# Reading a minibinder interface through its substitutions

The target was an AraC-type arabinose-binding/dimerisation domain-containing protein from Dikarya.

Target sequence: MSSKDAEKQVRSWGFSHVFTWTDSPNYHYNPHRHDGMTTHLILSGELTVSYPEDDPDRKETLGPGARFDVPAGKVHEVWVGKEGCTYVIGE

Starting minibinder: GQNLTGAERRQYRRMMREVRRIRRFIRELERAPRVSVRKMERLLRMFYELMRRFGLIISEEIELELSRRMSALFARMSQEDREELAELLIV

Predicted complex (target, then binder):
Amino acid sequence: MSSKDAEKQVRSWGFSHVFTWTDSPNYHYNPHRHDGMTTHLILSGELTVSYPEDDPDRKETLGPGARFDVPAGKVHEVWVGKEGCTYVIGE
Amino acid sequence: GQNLTGAERRQYRRMMREVRRIRRFIRELERAPRVSVRKMERLLRMFYELMRRFGLIISEEIELELSRRMSALFARMSQEDREELAELLIV
């Protein structure tokens, strides 16, 4: 699936601000949150996500084709896989 | 398509003017010894506006170029500086 096809799919889910982002290998996003709901559709590589407010010891690794959504205001922490990650973001 | 209308050509030219502005700003930050938090914030907002206005017509090649170059700039920043931008980054 091309990034343009994936962006079209994310827009079809109802997100109006949509773009493709590529992160470097092993990049780490410390715990943070956003005002609105966000979606992430992974195209290549992996992201690992934790929700410290729920269970800081549980981490979920997501690869190509996986979607994860973060509710508005929900604190989350993200680790980029060893090969980097390209994914579509929607808000 | 092969035969763009006059209106479509004007829209494409407007998009490319913004792409060129973003590329120049990216080059400025790539040349700087340190990536300023405020300048990186401005660059991210310019990219988000580009995608809001022209996301349906921008090519995959251009979008991925801009994303990769911006992510590389972001990766050069200290963790503390990146945290100032965390809410703007939609990850």

All structures and effects on binding described here were predicted by computer, not measured in a laboratory.

## Round 1: I58→E + L89→M

With I58→E + L89→M, the modelled interaction got much weaker than that of the starting parent sequence. Both binder loop positions lost backbone hydrogen bonds, 58 to target K4 and 89 to target H34. The methionine reached target Y27, but that apparently could not compensate.

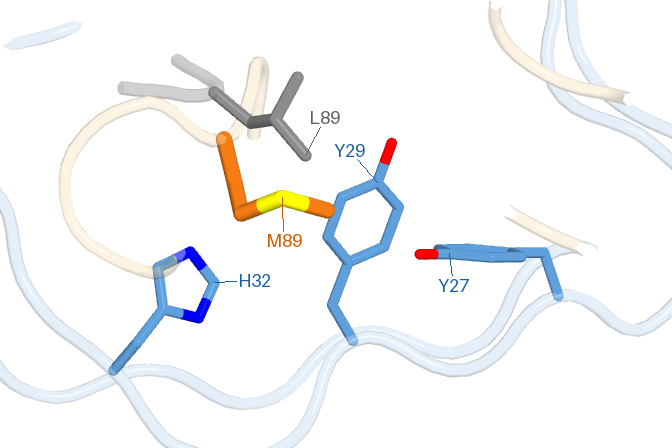
L89→M beside target Y27, Y29 and H32, with the old side chain gray, the new one orange and target residues blue. Here and below, any dashes link polar atoms that lie close in one sampled model; some don't hold up in repeat predictions, and the text doesn't count them.

## Round 2: R68→T + M70→D

The variant carrying R68→T + M70→D was predicted to bind far more weakly, and could not be placed reliably on the target. In the binder's third helix, R68 had only grazed target T22, while M70 had rested against target W21. Putting a carboxylate against that aromatic ring was a plausible cost.

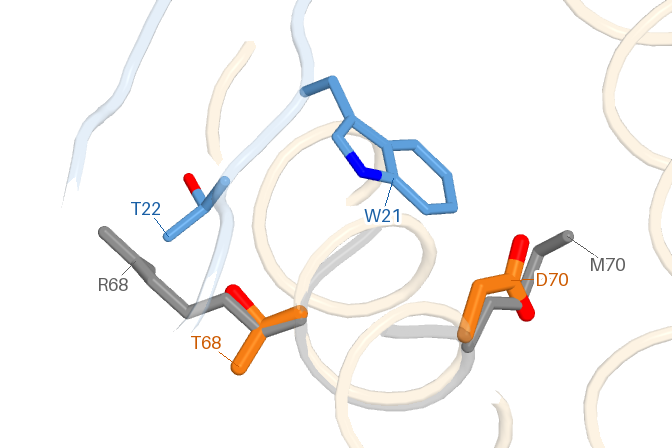
R68→T + M70→D, overlaid on the parent's pose, near target W21 and T22.

## Round 3: G55→Y + S71→D

G55→Y + S71→D sharply weakened predicted binding and left the binder's placement uncertain. The backbone of binder G55 had bonded to target K4, and binder S71 had touched target W21 and bonded to the backbone of T22. Tyrosine may have strained the loop, or aspartate may have sat poorly beside the ring.

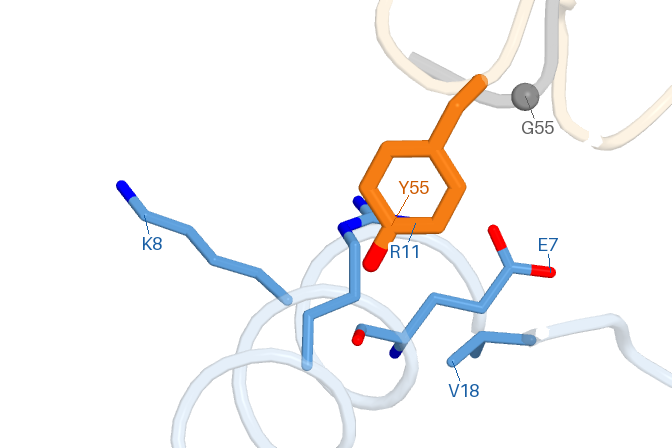
G55→Y, overlaid on the parent's pose, near target E7, K8, R11 and V18.

## Round 4: E83→D + I90→L

The modelled interaction got stronger with E83→D + I90→L, and this variant became the parent sequence. The shorter aspartate preserved the hydrogen bond to target N30. Leucine kept its backbone bond to target H40 and stayed against target F19 and E91, but left T38 and I89. These contacts did not explain the gain.

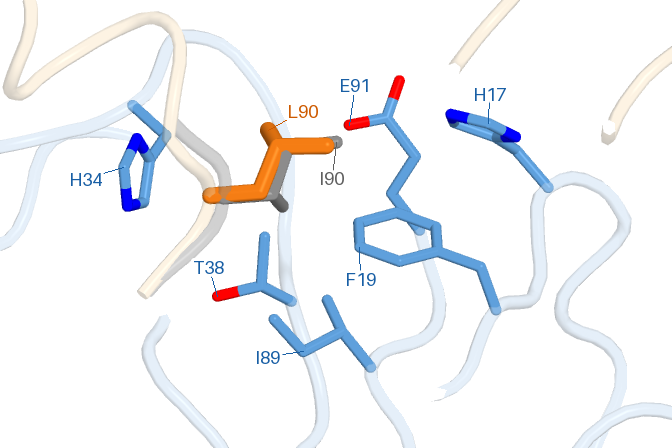
I90→L among target F19, T38, I89 and E91.

## Round 5: E63→L + M70→Y

Predicted binding fell steeply after E63→L + M70→Y. Binder E63, despite lying near the like-charged target E7, had formed a salt bridge with target K4 and a hydrogen bond to the backbone of target T20. Leucine could make neither. The tyrosine still lay against target W21, so the lost polar contacts seemed the likelier cause.

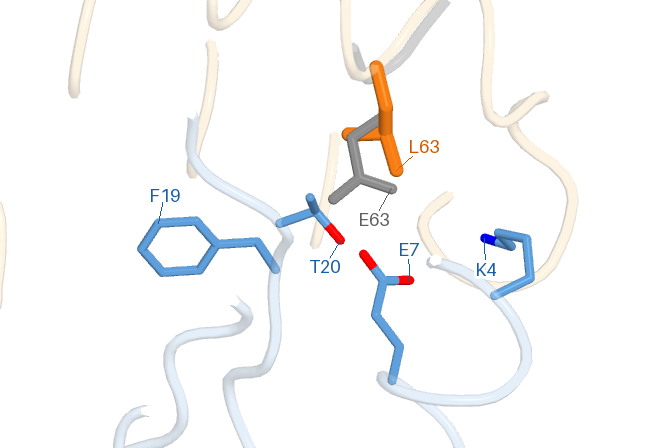
E63→L near target K4, E7, F19 and T20.

## Round 6: Q79→E + A86→S

Q79→E + A86→S left the modelled interaction about the same and was not carried forward. In the binder's fourth helix, position 79 traded a hydrogen bond to the backbone of target H28 for one to target N30. Serine, little larger than alanine, maintained the contact with target H32.

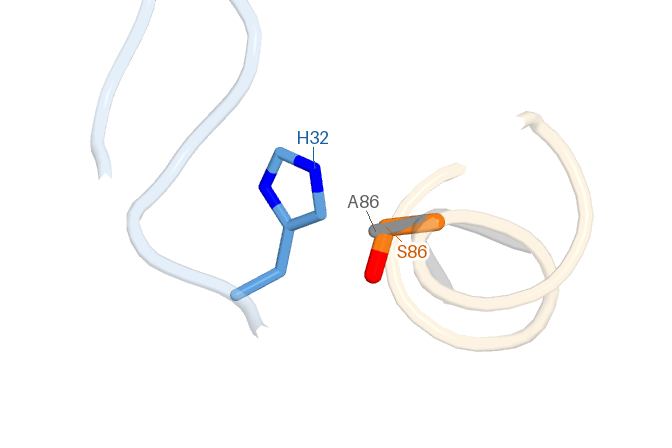
A86→S beside target H32.

## Round 7: R52→Q + E63→Y

R52→Q + E63→Y produced a binder predicted to bind much more weakly, with no dependable bound arrangement. Binder R52 had leaned on target H17. Replacing binder E63 again removed the charge that paired with target K4, a possible cause, although the new contacts could not be read.

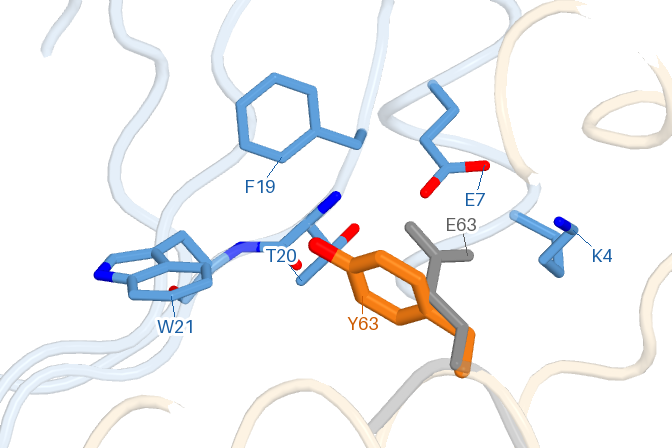
E63→Y, overlaid on the parent's pose, near target K4, E7 and T20.

## Round 8: M40→A + L90→P

With M40→A + L90→P, the binder was predicted to bind more tightly and became the parent sequence. Proline retained the backbone bond to target H40 and regained contact with target I89; its ring may have steadied the binder's tail. Elsewhere, binder S71 gained hydrogen bonds to target D23 and S24. Position 40 had no lasting target contact before or after, but could have contributed indirectly.

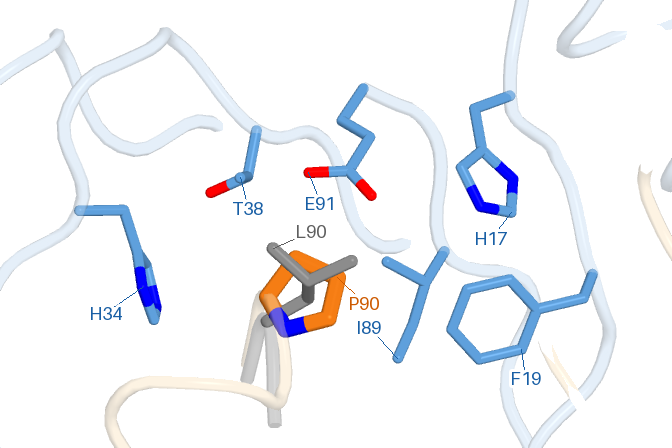
L90→P among target F19, I89 and E91.

## Round 9: Y48→R + M70→I

Predicted binding hardly moved with Y48→R + M70→I, so the parent sequence stayed. Arginine remained against target H17 and F19 and added a salt bridge to target E91, while isoleucine still met target W21. Binder S71 lost its hold on target D23, which may have offset the new charge pair.

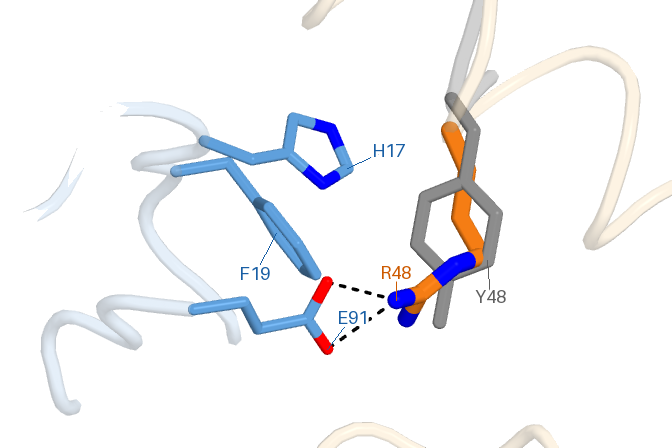
Y48→R beside target H17, F19 and E91.

## Round 10: S71→L + L89→Y

S71→L + L89→Y made the modelled interaction far weaker. Leucine at 71 touched more of the target, including W21 and Y27, but lacked the hydroxyl for serine's hydrogen bonds along target T22, D23 and S24. Tyrosine at 89 lost contact with target W21 and Y29, as well as the backbone bond to H34. Either loss could have driven the decline.

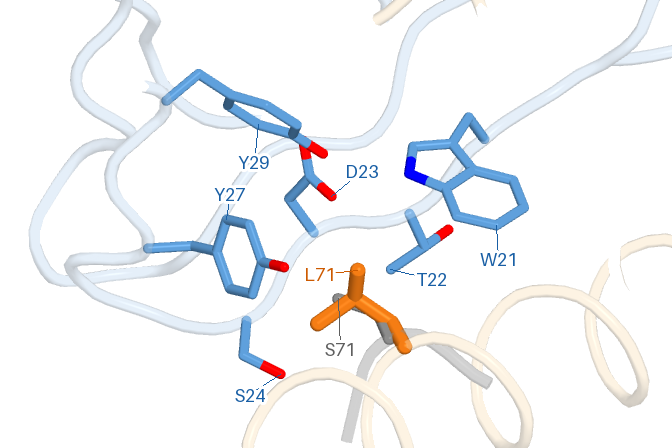
S71→L near target W21, D23, S24 and Y27.

## Round 11: M51→E + S67→M

The M51→E + S67→M variant was predicted to bind much more weakly. Binder M51 had covered target F19, a nonpolar surface ill suited to glutamate, and that contact disappeared. Methionine at 67 lay against target T20 and W21 but gave up serine's hydrogen bond to the backbone of target T22.

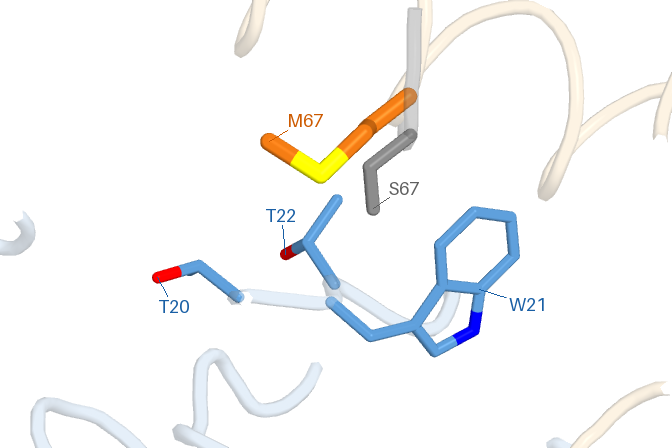
S67→M beside target T20, W21 and T22.

## Round 12: Y48→F + M70→L

After Y48→F + M70→L, the modelled interaction was essentially unchanged, and neither substitution was kept. Phenylalanine met target H17 and F19 as tyrosine had, suggesting that the hydroxyl was dispensable. Leucine, like isoleucine before it, supplied a nonpolar contact with target W21.

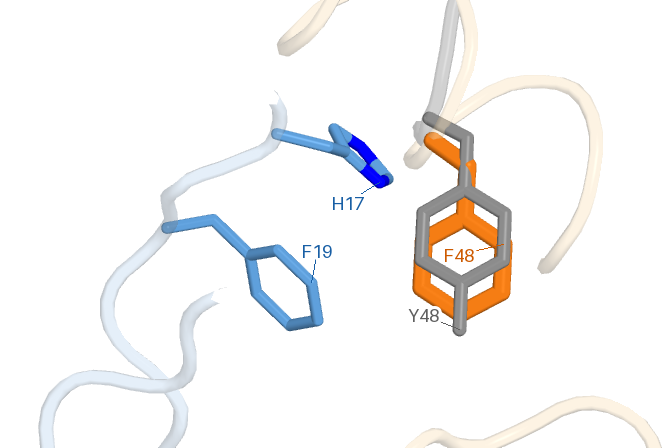
Y48→F beside target H17 and F19.

## Round 13: L56→E + F74→L

L56→E + F74→L made little difference to predicted binding, leaving the parent sequence in place. Glutamate added a salt bridge to target R11, and leucine still reached target W21 and Y27. Meanwhile, binder S71 lost hydrogen bonds to target D23 and S24, perhaps cancelling any benefit.

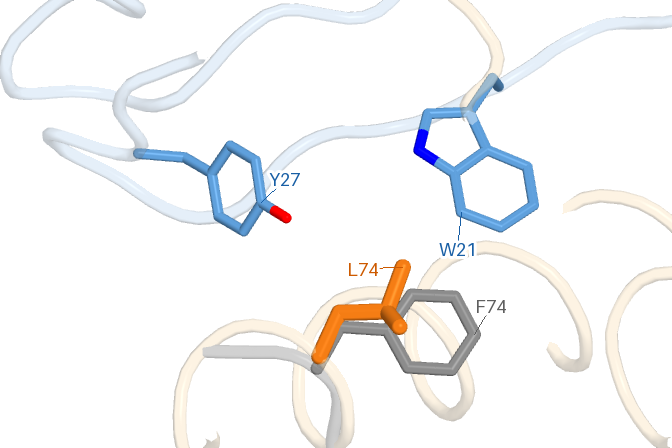
F74→L beside target W21 and Y27.

## Round 14: L64→Y + L89→Q

L64→Y + L89→Q strengthened the modelled interaction, and both entered the parent sequence. Tyrosine shifted the contact at 64 from target T20 to T22. Glutamine let go of target W21 but held on to target Y29 and the backbone bond to H34. Polar groups may have suited these sites, though the contacts offered no clear explanation.

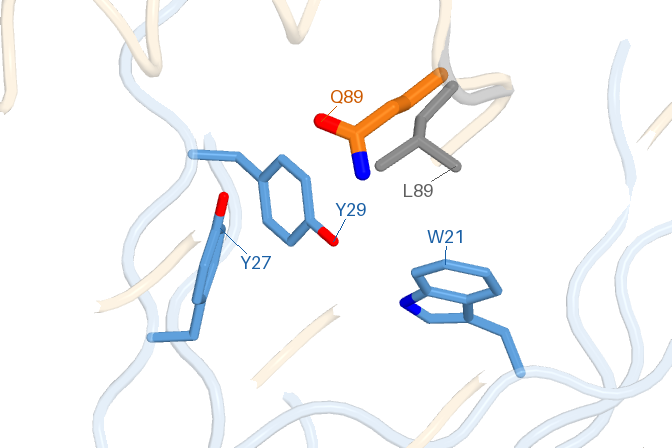
L89→Q near target W21, Y27 and Y29.

## Round 15: E63→H + F74→Y

With E63→H + F74→Y, the binder was predicted to bind more weakly. Histidine formed a hydrogen bond to target E7 but lost the salt bridge to target K4 and the bond to the T20 backbone. Tyrosine preserved the aromatic contacts with target W21 and Y27, making position 63 the more likely source of trouble.

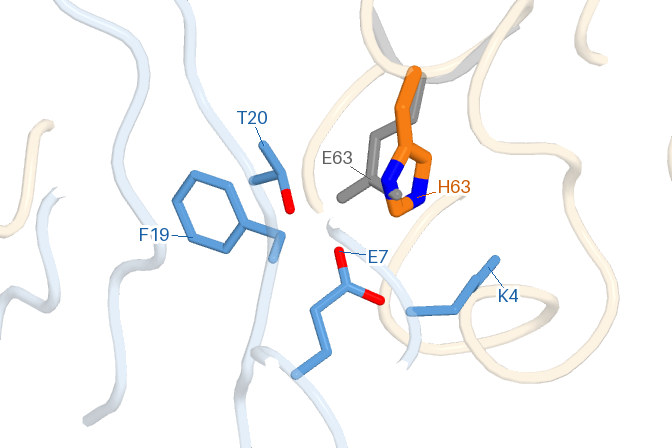
E63→H near target K4, E7, F19 and T20.

## Round 16: F74→L + Q89→L

The modelled interaction got weaker with F74→L + Q89→L. The leucines still touched the same target rings, W21 and Y27 from 74 and Y29 from 89, but position 89 lost its backbone bond to target H34. Leucine had supported that bond in earlier designs, so its loss probably depended on the surrounding sequence.

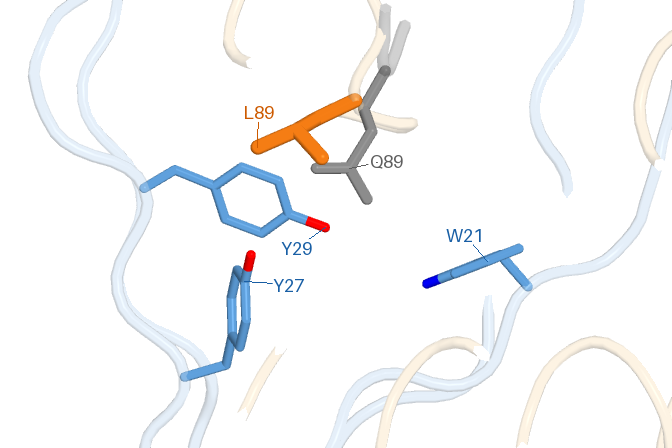
Q89→L near target W21, Y27 and Y29.

## Round 17: E63→N + S67→M

E63→N + S67→M brought a large drop in predicted binding. Asparagine, shorter than glutamate and uncharged, only brushed target E7 and T20 and no longer paired with K4. Methionine spread across target T20, W21 and T22 without serine's hydrogen bond. Broader contact seemed a poor exchange for well-placed polar groups.

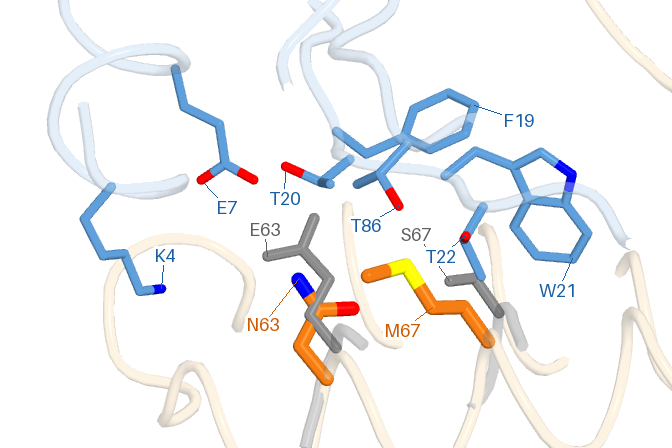
E63→N + S67→M near target K4, E7, T20, W21 and T22.

## Round 18: E63→L + Y64→L

The variant with E63→L + Y64→L was predicted to bind more weakly than the parent sequence. Leucine at 63 touched target T20 but lacked glutamate's polar links to T20 and K4. At 64, leucine only skimmed target T22, where tyrosine had rested. Both changes may have contributed.

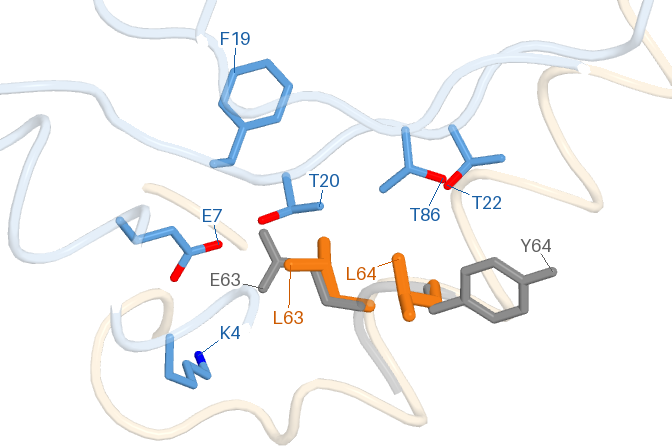
E63→L + Y64→L near target K4, T20, T22 and T86.

## The best design

The round 14 design ranked highest and was predicted to bind far more tightly than the start, from which it differed by M40→A + L64→Y + E83→D + L89→Q + I90→P.

Final sequence: GQNLTGAERRQYRRMMREVRRIRRFIRELERAPRVSVRKAERLLRMFYELMRRFGLIISEEIEYELSRRMSALFARMSQEDRDELAELQPV

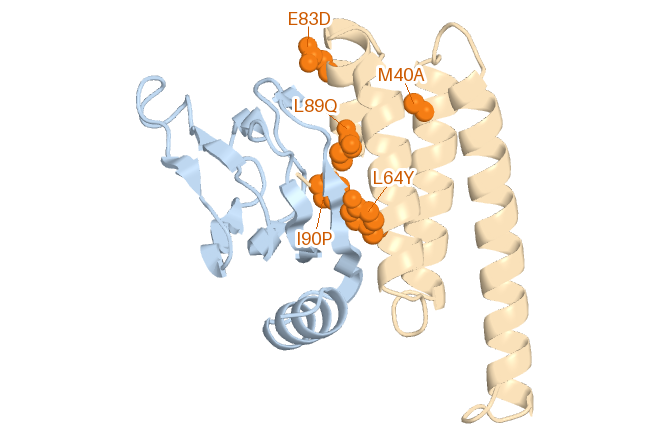
The final complex, with the target pale blue, the binder pale orange and side chains that differ from the start as orange spheres.

## What this target wants

The predictions favored nonpolar cover for the target's aromatic residues: binder F47, Y48 and M51 on target F19, and binder L44, F47, M70 and F74 on target W21, with F74 also reaching target Y27. Position 48 tolerated phenylalanine or arginine, and position 70 isoleucine or leucine.

Along the binder's third helix, they favored specific polar groups: glutamate at 63 for target K4 and T20, and small serines at 67 and 71 for hydrogen bonds along target T22 to S24. The best design also placed tyrosine at 64 against target T22 and aspartate at 83 against target N30.

In the binder's tail, they favored Q89, P90 and V91, whose backbone bonded to target H32, H34, H40 and H76, while the valine nestled against target Y29, V78 and Y87.

Substitutions came in pairs, so individual preferences remain inferences. The predictions argued against replacing binder E63 or G55, enlarging the serines at 67 and 71, putting acids at 51 or 70, or losing the backbone bond from 89 to target H34. Variants with extra salt bridges to target R11 or E91 showed no net gain in predicted binding.